# Side-chain replacements in a minibinder against a Fibrobacter putative endonuclease

The target is a putative endonuclease from Fibrobacter: MRFHNYYVYLLTTSDNSVFYTGVTNDLVRRIVEHKVHLNKGFTDKYNITKLVYYELFHNVDEAIKREKQLKRYPRTWKAHLIASMNAEWNDLSESIGVTKKIIESARNGIGVPGTSPGRQC

The starting binder is an 82-residue miniprotein: MSEIDRVVNNVPNISIEDIFALFFRYLRQKRYEEAVEVVIRAAEKTEDPARRREMLEYLREGLKTDEGPEILRAIEAVVRRQ

In silico complex, binder last:
Amino acid sequence: MRFHNYYVYLLTTSDNSVFYTGVTNDLVRRIVEHKVHLNKGFTDKYNITKLVYYELFHNVDEAIKREKQLKRYPRTWKAHLIASMNAEWNDLSESIGVTKKIIESARNGIGVPGTSPGRQC
Amino acid sequence: MSEIDRVVNNVPNISIEDIFALFFRYLRQKRYEEAVEVVIRAAEKTEDPARRREMLEYLREGLKTDEGPEILRAIEAVVRRQ
């Protein structure tokens, strides 16, 4: 029997107005990456770093299927799904082990978040 | 008395968030009839017509999801029992 953990998760903004759905095999690392803005893109642009919901799977195909399903939920459904397990809309990051110390260490190891590569025209 | 009966009957000002907390708990367990029942019965006890419409439109939005066929069958079953 192999132990593999896959997480489907929802991030939101501090005012709970914008949602992001993702899947990962390492939730702690992925949330740290979001919080230090390591990955340029949608979540970095809109500061979507608050972890409000996650589900654990032991099968990657089930996790991917669930992630696609959640991405297609209307915004109202995402909000109520979150509230069903996290009524206070707390940032769950600390409860999974993403501490301020870990975030600070990741920020110091990166230096300046992201790089601005020269665009060639 | 079922869990749904207790929630619907014992909370004169049941919040929409509490209703949908139960809805999604049942939905994750694939208990589609119970998920739909809690919403329909709570809507029936809601006096404000705009709020009642909002709750029922929420179920209608579910028909467009991947779970839509199961939700539709559940609505039909719950309505027939009412």

All structures, and all verdicts on whether binding rises, falls or holds steady, are computed rather than measured.

## F23V/G62I

Binder F23, in helix 2, rests against target W77, which G62 in helix 4 only grazes. This mutant shrinks the first side chain and adds a branched one at the second position. It scores below the starting design, which remains the incumbent. No reliable binding geometry emerges; lost aromatic contact and crowding near W77 are both plausible causes.

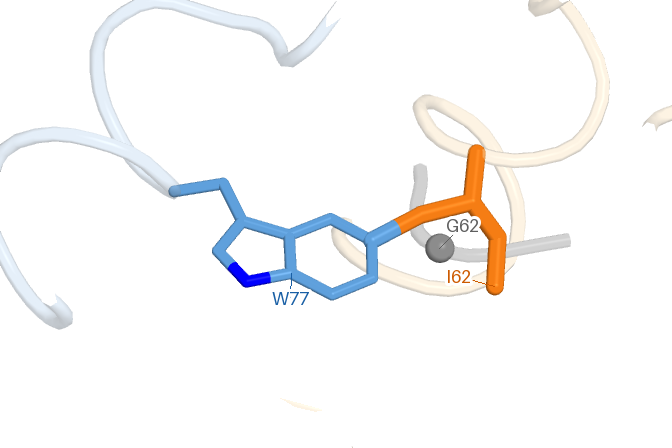
G62I beside target W77, with the old side chain gray, the new one orange and target residues blue. The close-ups each come from a single predicted structure, whose polar contacts are dashed; a bond that most other predictions lack is treated as absent in the text.

## Y32F/R51K

Neither binder Y32 in helix 3 nor R51 in helix 4 touches the target consistently. With conservative replacements at both, computed binding is essentially unchanged, and the incumbent stays. F32 and K51 also make no lasting contact, which probably explains the indifference.

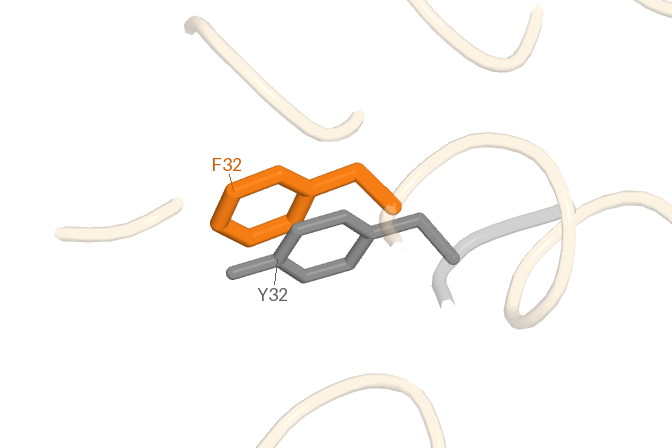
Y32F, with no target residue near enough to be drawn.

## Y58Q/E61A

In binder helix 4, Y58 lies against target T76, W77 and H80 and makes a backbone hydrogen bond to W77, while E61 hydrogen-bonds to T76. The mutant ranks about level with the incumbent and is not adopted. Q58 preserves the backbone bond and the H80 contact and adds a hydrogen bond to T76, while A61 merely brushes target P74 and W77. The ring appears dispensable, and glutamine may compensate for the bond that alanine cannot make.

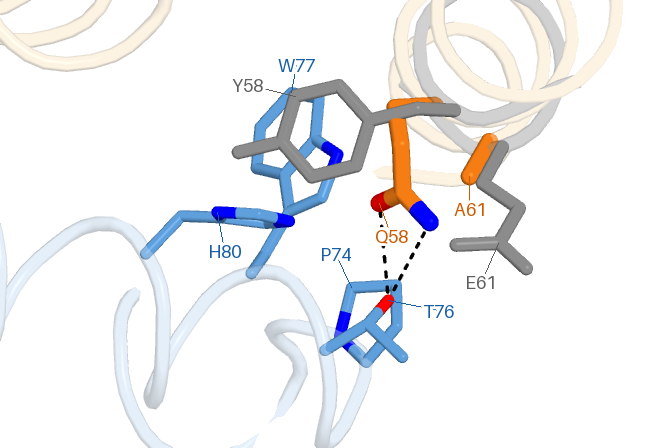
Y58Q/E61A with target P74, T76, W77 and H80.

## F20H/A21Q

Binder F20 contacts target H80, and its helix 2 neighbour A21 contacts target S84. Making both more polar is predicted to diminish binding. The mutant cannot be placed with confidence, perhaps because histidine offers a less hydrophobic face or glutamine needs more room than alanine.

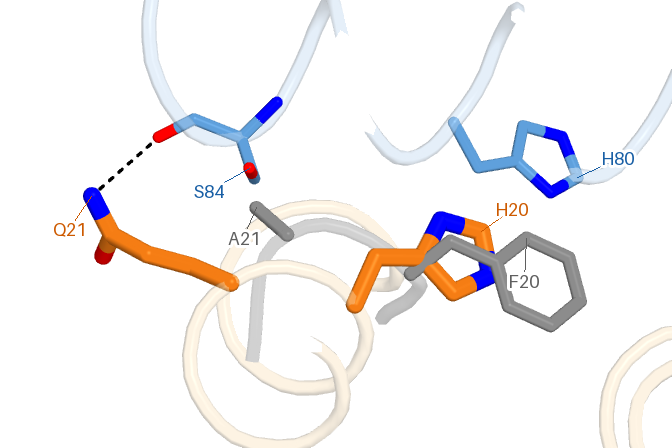
F20H/A21Q with target H80 and S84.

## L27H/E67H

Histidine replaces both binder L27, which touches target W77 from helix 2, and E67, which hydrogen-bonds to target Y73 from helix 5. Computed binding goes down, and the geometry of the complex becomes uncertain. The cost could lie in poorer nonpolar cover for W77, in the missing carboxylate, or in both.

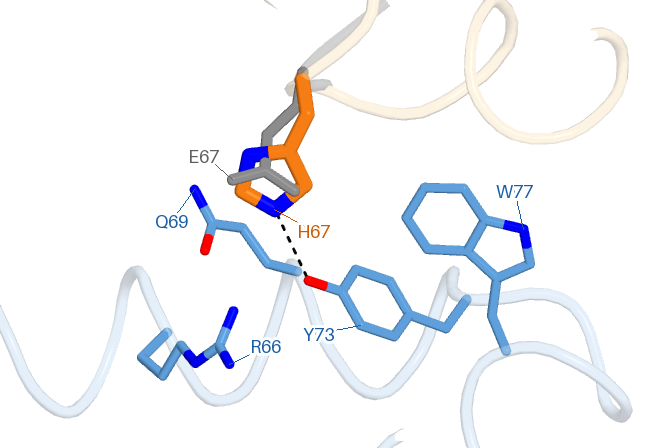
E67H with target R66, Q69, Y73 and W77.

## Y58I/G62A

Here binder Y58, lying along target T76, W77 and H80, becomes isoleucine, and G62, at the edge of W77, gains a methyl group. The pair comes out behind in the prediction, without a dependable placement. Since glutamine was tolerated at 58, loss of the ring alone is an unlikely cause. Isoleucine's branched, nonpolar shape may fit badly, or position 62 may lack room for a side chain.

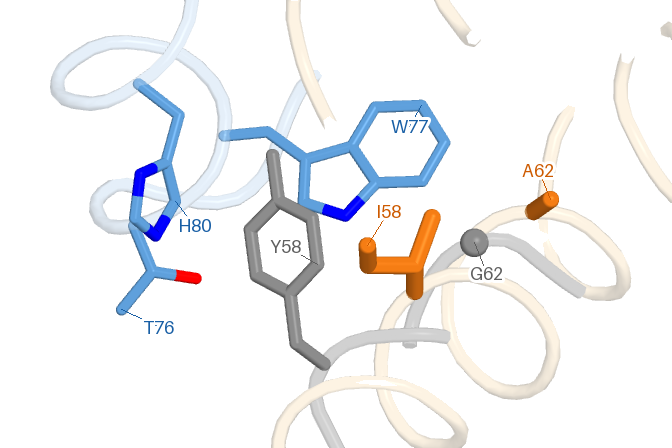
Y58I/G62A with target T76, W77 and H80.

## F24S/D66P

From binder helix 2, F24 reaches target Y73, W77, H80 and L81, while the binder's loop residue D66 forms a salt bridge with target R72. The mutant ranks lower, and its contacts cannot be assigned. Serine is probably too small and polar to fill the space left by phenylalanine, although this mutant alone cannot separate that effect from the proline's.

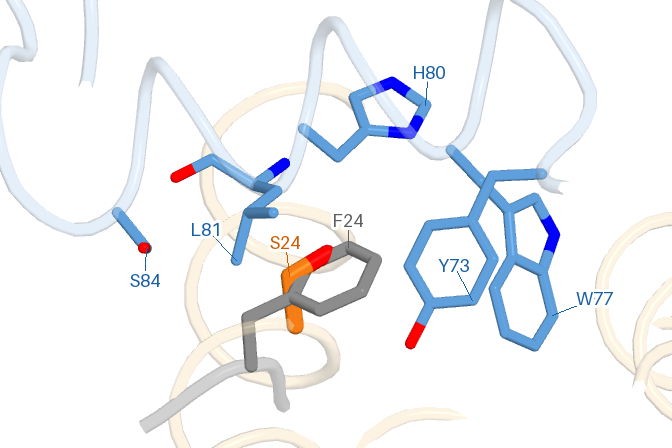
F24S with target Y73, W77, H80, L81 and S84.

## E61V/T65F

Two polar binder residues turn hydrophobic: E61, hydrogen-bonded to target T76, and the loop residue T65, set against target W77. This design scores below the incumbent and has no well-defined binding mode. Alanine was tolerated at 61, albeit alongside Q58, so excess bulk at 65 is a reasonable but unproven suspect.

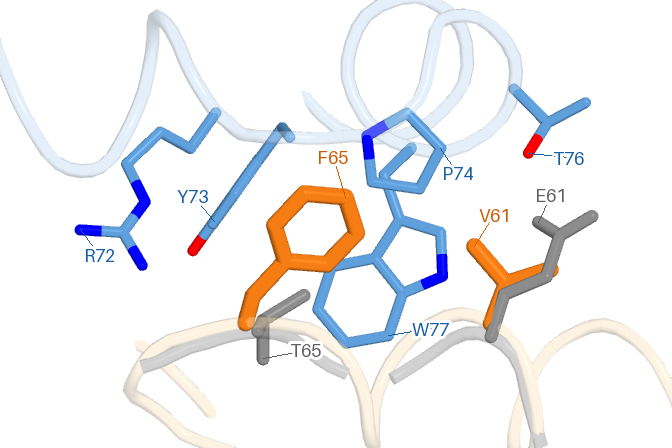
E61V/T65F laid onto the earlier design's pose, with target R72, Y73, P74, T76 and W77.

## E17N/D66P

Binder E17, in helix 2, has no stable partner on the target, whereas D66 pairs with target R72. Replacing both acids is predicted to boost binding, and the mutant becomes the incumbent. N17 lightly touches target H80 and A83, P66 lies against target Q69 and R72, and binder T65 and E67 gain packing with target Y73.

Proline may hold the loop in a shape that repays the lost salt bridge, though neither replacement is tested alone. Its acceptance here points to F24S as the likelier liability in F24S/D66P.

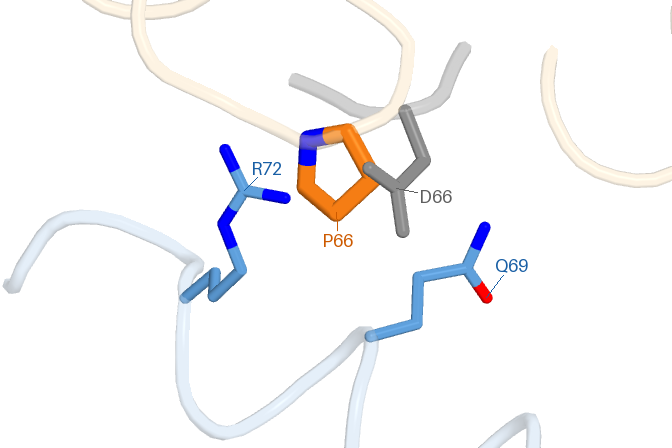
D66P with target Q69 and R72.

## E61D/T65A

Binder E61 bonds to target T76, and T65 now touches target Y73 and W77. With both side chains shortened, the mutant ranks higher and takes over as incumbent. D61 retains the hydrogen bond and adds contact with target P74, while A65 keeps both aromatic partners. Elsewhere, binder R28 meets target R66, and binder P66 meets target Y73. Smaller side chains may let the two surfaces settle closer together.

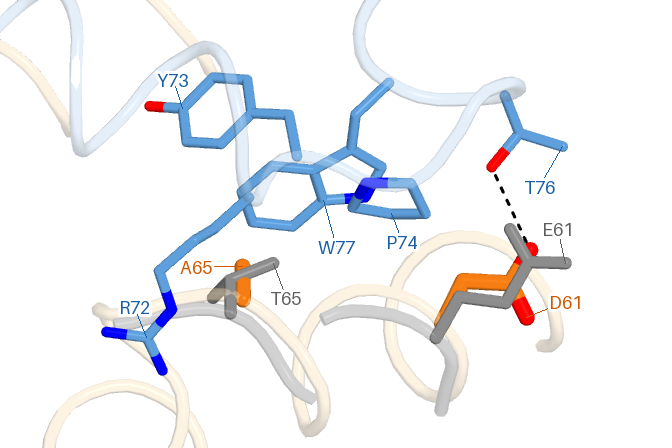
E61D/T65A with target R72, Y73, P74, T76 and W77.

## N17E/E67R

Binder N17, which skims target H80, A83 and S84, reverts to glutamate. Binder E67, which contacts and hydrogen-bonds to target Q69 and Y73, takes the opposite charge. Computed binding goes down sharply, leaving no trustworthy model of the complex. Earlier incumbents carried E17, so suspicion falls mainly on arginine, which cannot accept hydrogen bonds as glutamate does and may be repelled by target K65.

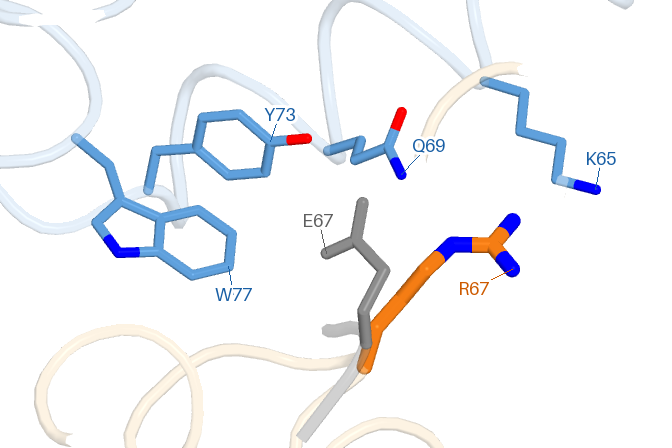
E67R laid onto the earlier design's pose, with target K65, Q69, Y73 and W77.

## N17M/F24K

Methionine replaces the binder's lightly engaged N17, and lysine replaces F24, seated against target W77, H80 and L81. The mutant falls far behind in the prediction and finds no convincing placement. Burying a charge in that largely nonpolar patch is a likely penalty, though methionine may contribute.

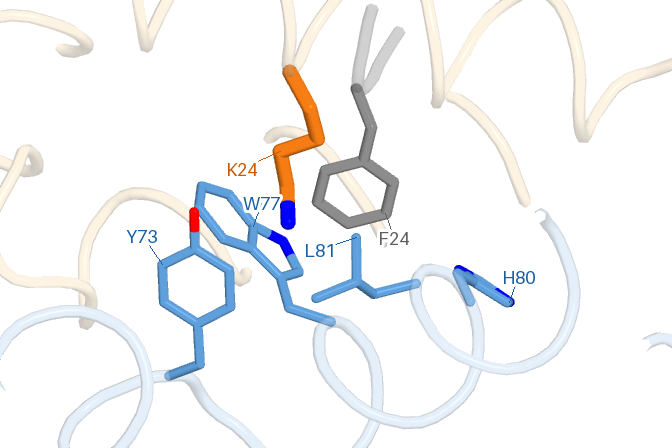
F24K with target Y73, W77, H80 and L81.

## F23W/Y58E

Binder F23 touches target W77, while Y58 contacts W77 and H80 and still makes its backbone hydrogen bond. With a larger ring at 23 and an acid at 58, the mutant scores far above the incumbent and succeeds it. W23 stays against W77. E58 keeps the tyrosine's contacts and adds a hydrogen bond to target H80, which binder E54 now also touches and bonds to. Binder F24 regains target Y73, while packing lapses between binder A21, A65 and E67 and target S84, Y73 and Q69, respectively.

Carboxylates are good partners for a histidine ring, and the broader indole may cover W77 more fully. Either replacement, or both, could account for the gain.

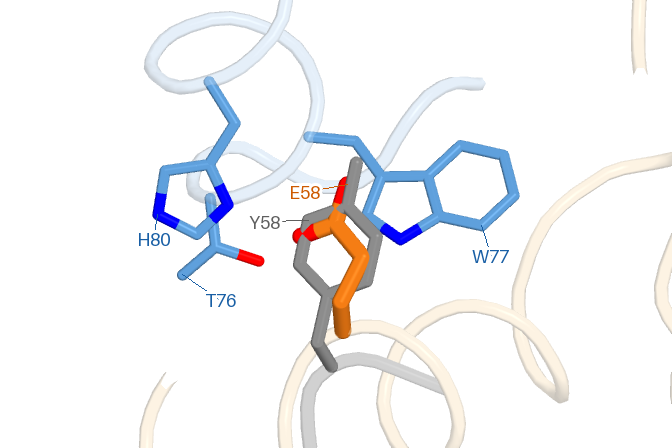
Y58E with target T76, W77 and H80.

## N17S/F24L

Binder N17 now rests on target A83, and F24 spans target Y73, W77, H80 and L81. Serine and leucine preserve their respective polar and nonpolar characters. The mutant ranks much lower. L24 reaches the same partners and S17 hydrogen-bonds to H80, but binder E54 loses its hold on that histidine.

Other shifts look favorable: binder A65 and E67 gain packing with target Y73, and binder K30 no longer sits near the like-charged target K65. The contacts therefore explain the size of the drop poorly, though leucine may fit less closely than a flat ring.

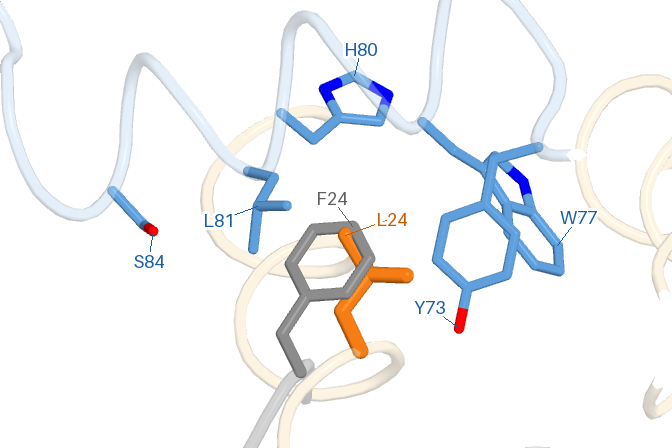
F24L with target Y73, W77, H80, L81 and S84.

## N17F/F20S

These replacements effectively move a phenyl ring one turn along binder helix 2, from position 20, against target H80, to position 17, against target A83. They are predicted to diminish binding greatly. F17 touches both target residues and binder I16 reaches H80, but S20 only grazes target H80 and S84, and binder E54 loses its packing with H80. A ring at 17 apparently cannot stand in for one at 20.

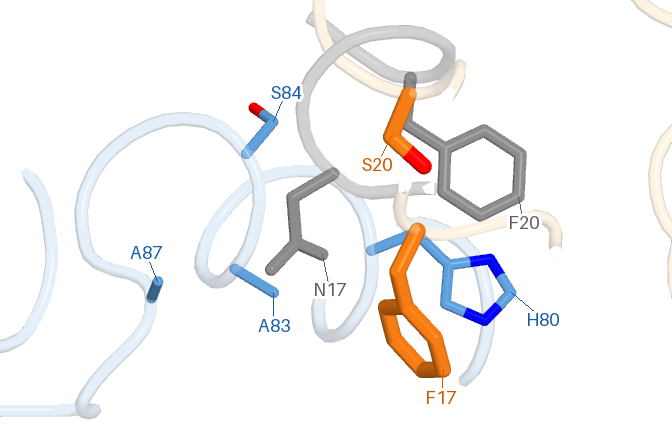
N17F/F20S with target H80, A83, S84 and A87.

## F20M/L27A

Binder F20, against target H80, becomes a flexible methionine, and L27, against target W77, is trimmed to alanine. The mutant scores far below the incumbent, and its position on the target is unresolved. Both new residues are nonpolar, which suggests that size or shape matters at one or both sites.

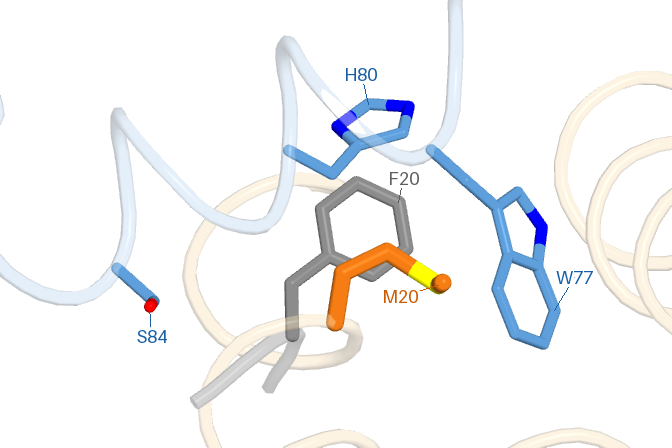
F20M with target W77, H80 and S84.

## E17N/F23W/Y58E/E61D/T65A/D66P

The best design combines the three adopted pairs of replacements. It ranks far higher than the starting binder, and its interface is predicted with confidence.

Its sequence is: MSEIDRVVNNVPNISINDIFALWFRYLRQKRYEEAVEVVIRAAEKTEDPARRREMLEELRDGLKAPEGPEILRAIEAVVRRQ

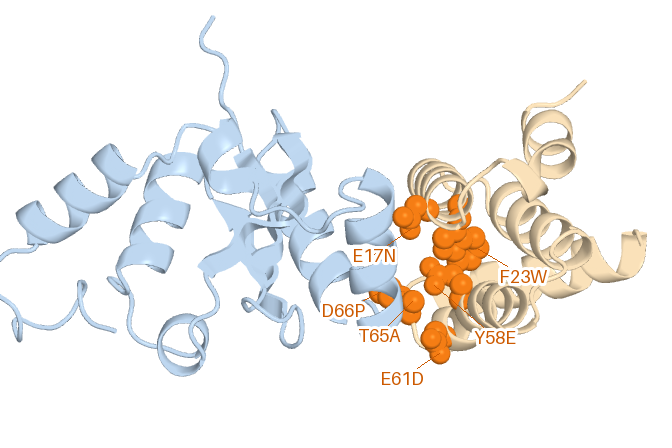
The whole final complex, with the target pale blue, the binder pale orange and side chains that differ from the start as orange spheres.

## What the target asks of a binder

The predictions favor a nonpolar cradle for target W77, built from binder W23, F24, L27, A65 and I71. They favor phenylalanine at binder 24, where it also reaches target Y73, H80 and L81, and at binder 20, against H80. Acidic hydrogen-bond partners surround this core: binder E54 and E58 for target H80, D61 for target T76, and E67 for target Q69 and Y73. In the binder's loop, a small residue at 65 and proline at 66 suit the target stretch from R72 to P74, while binder N17 meets target A83 at the rim.

Designs fare worse in the predictions when they shrink the hydrophobic residues of helix 2 or make them polar, give G62 a side chain, put a bulky residue at 65 or remove the acid at 67. Because every replacement was made alongside another, these preferences for individual positions remain inferences.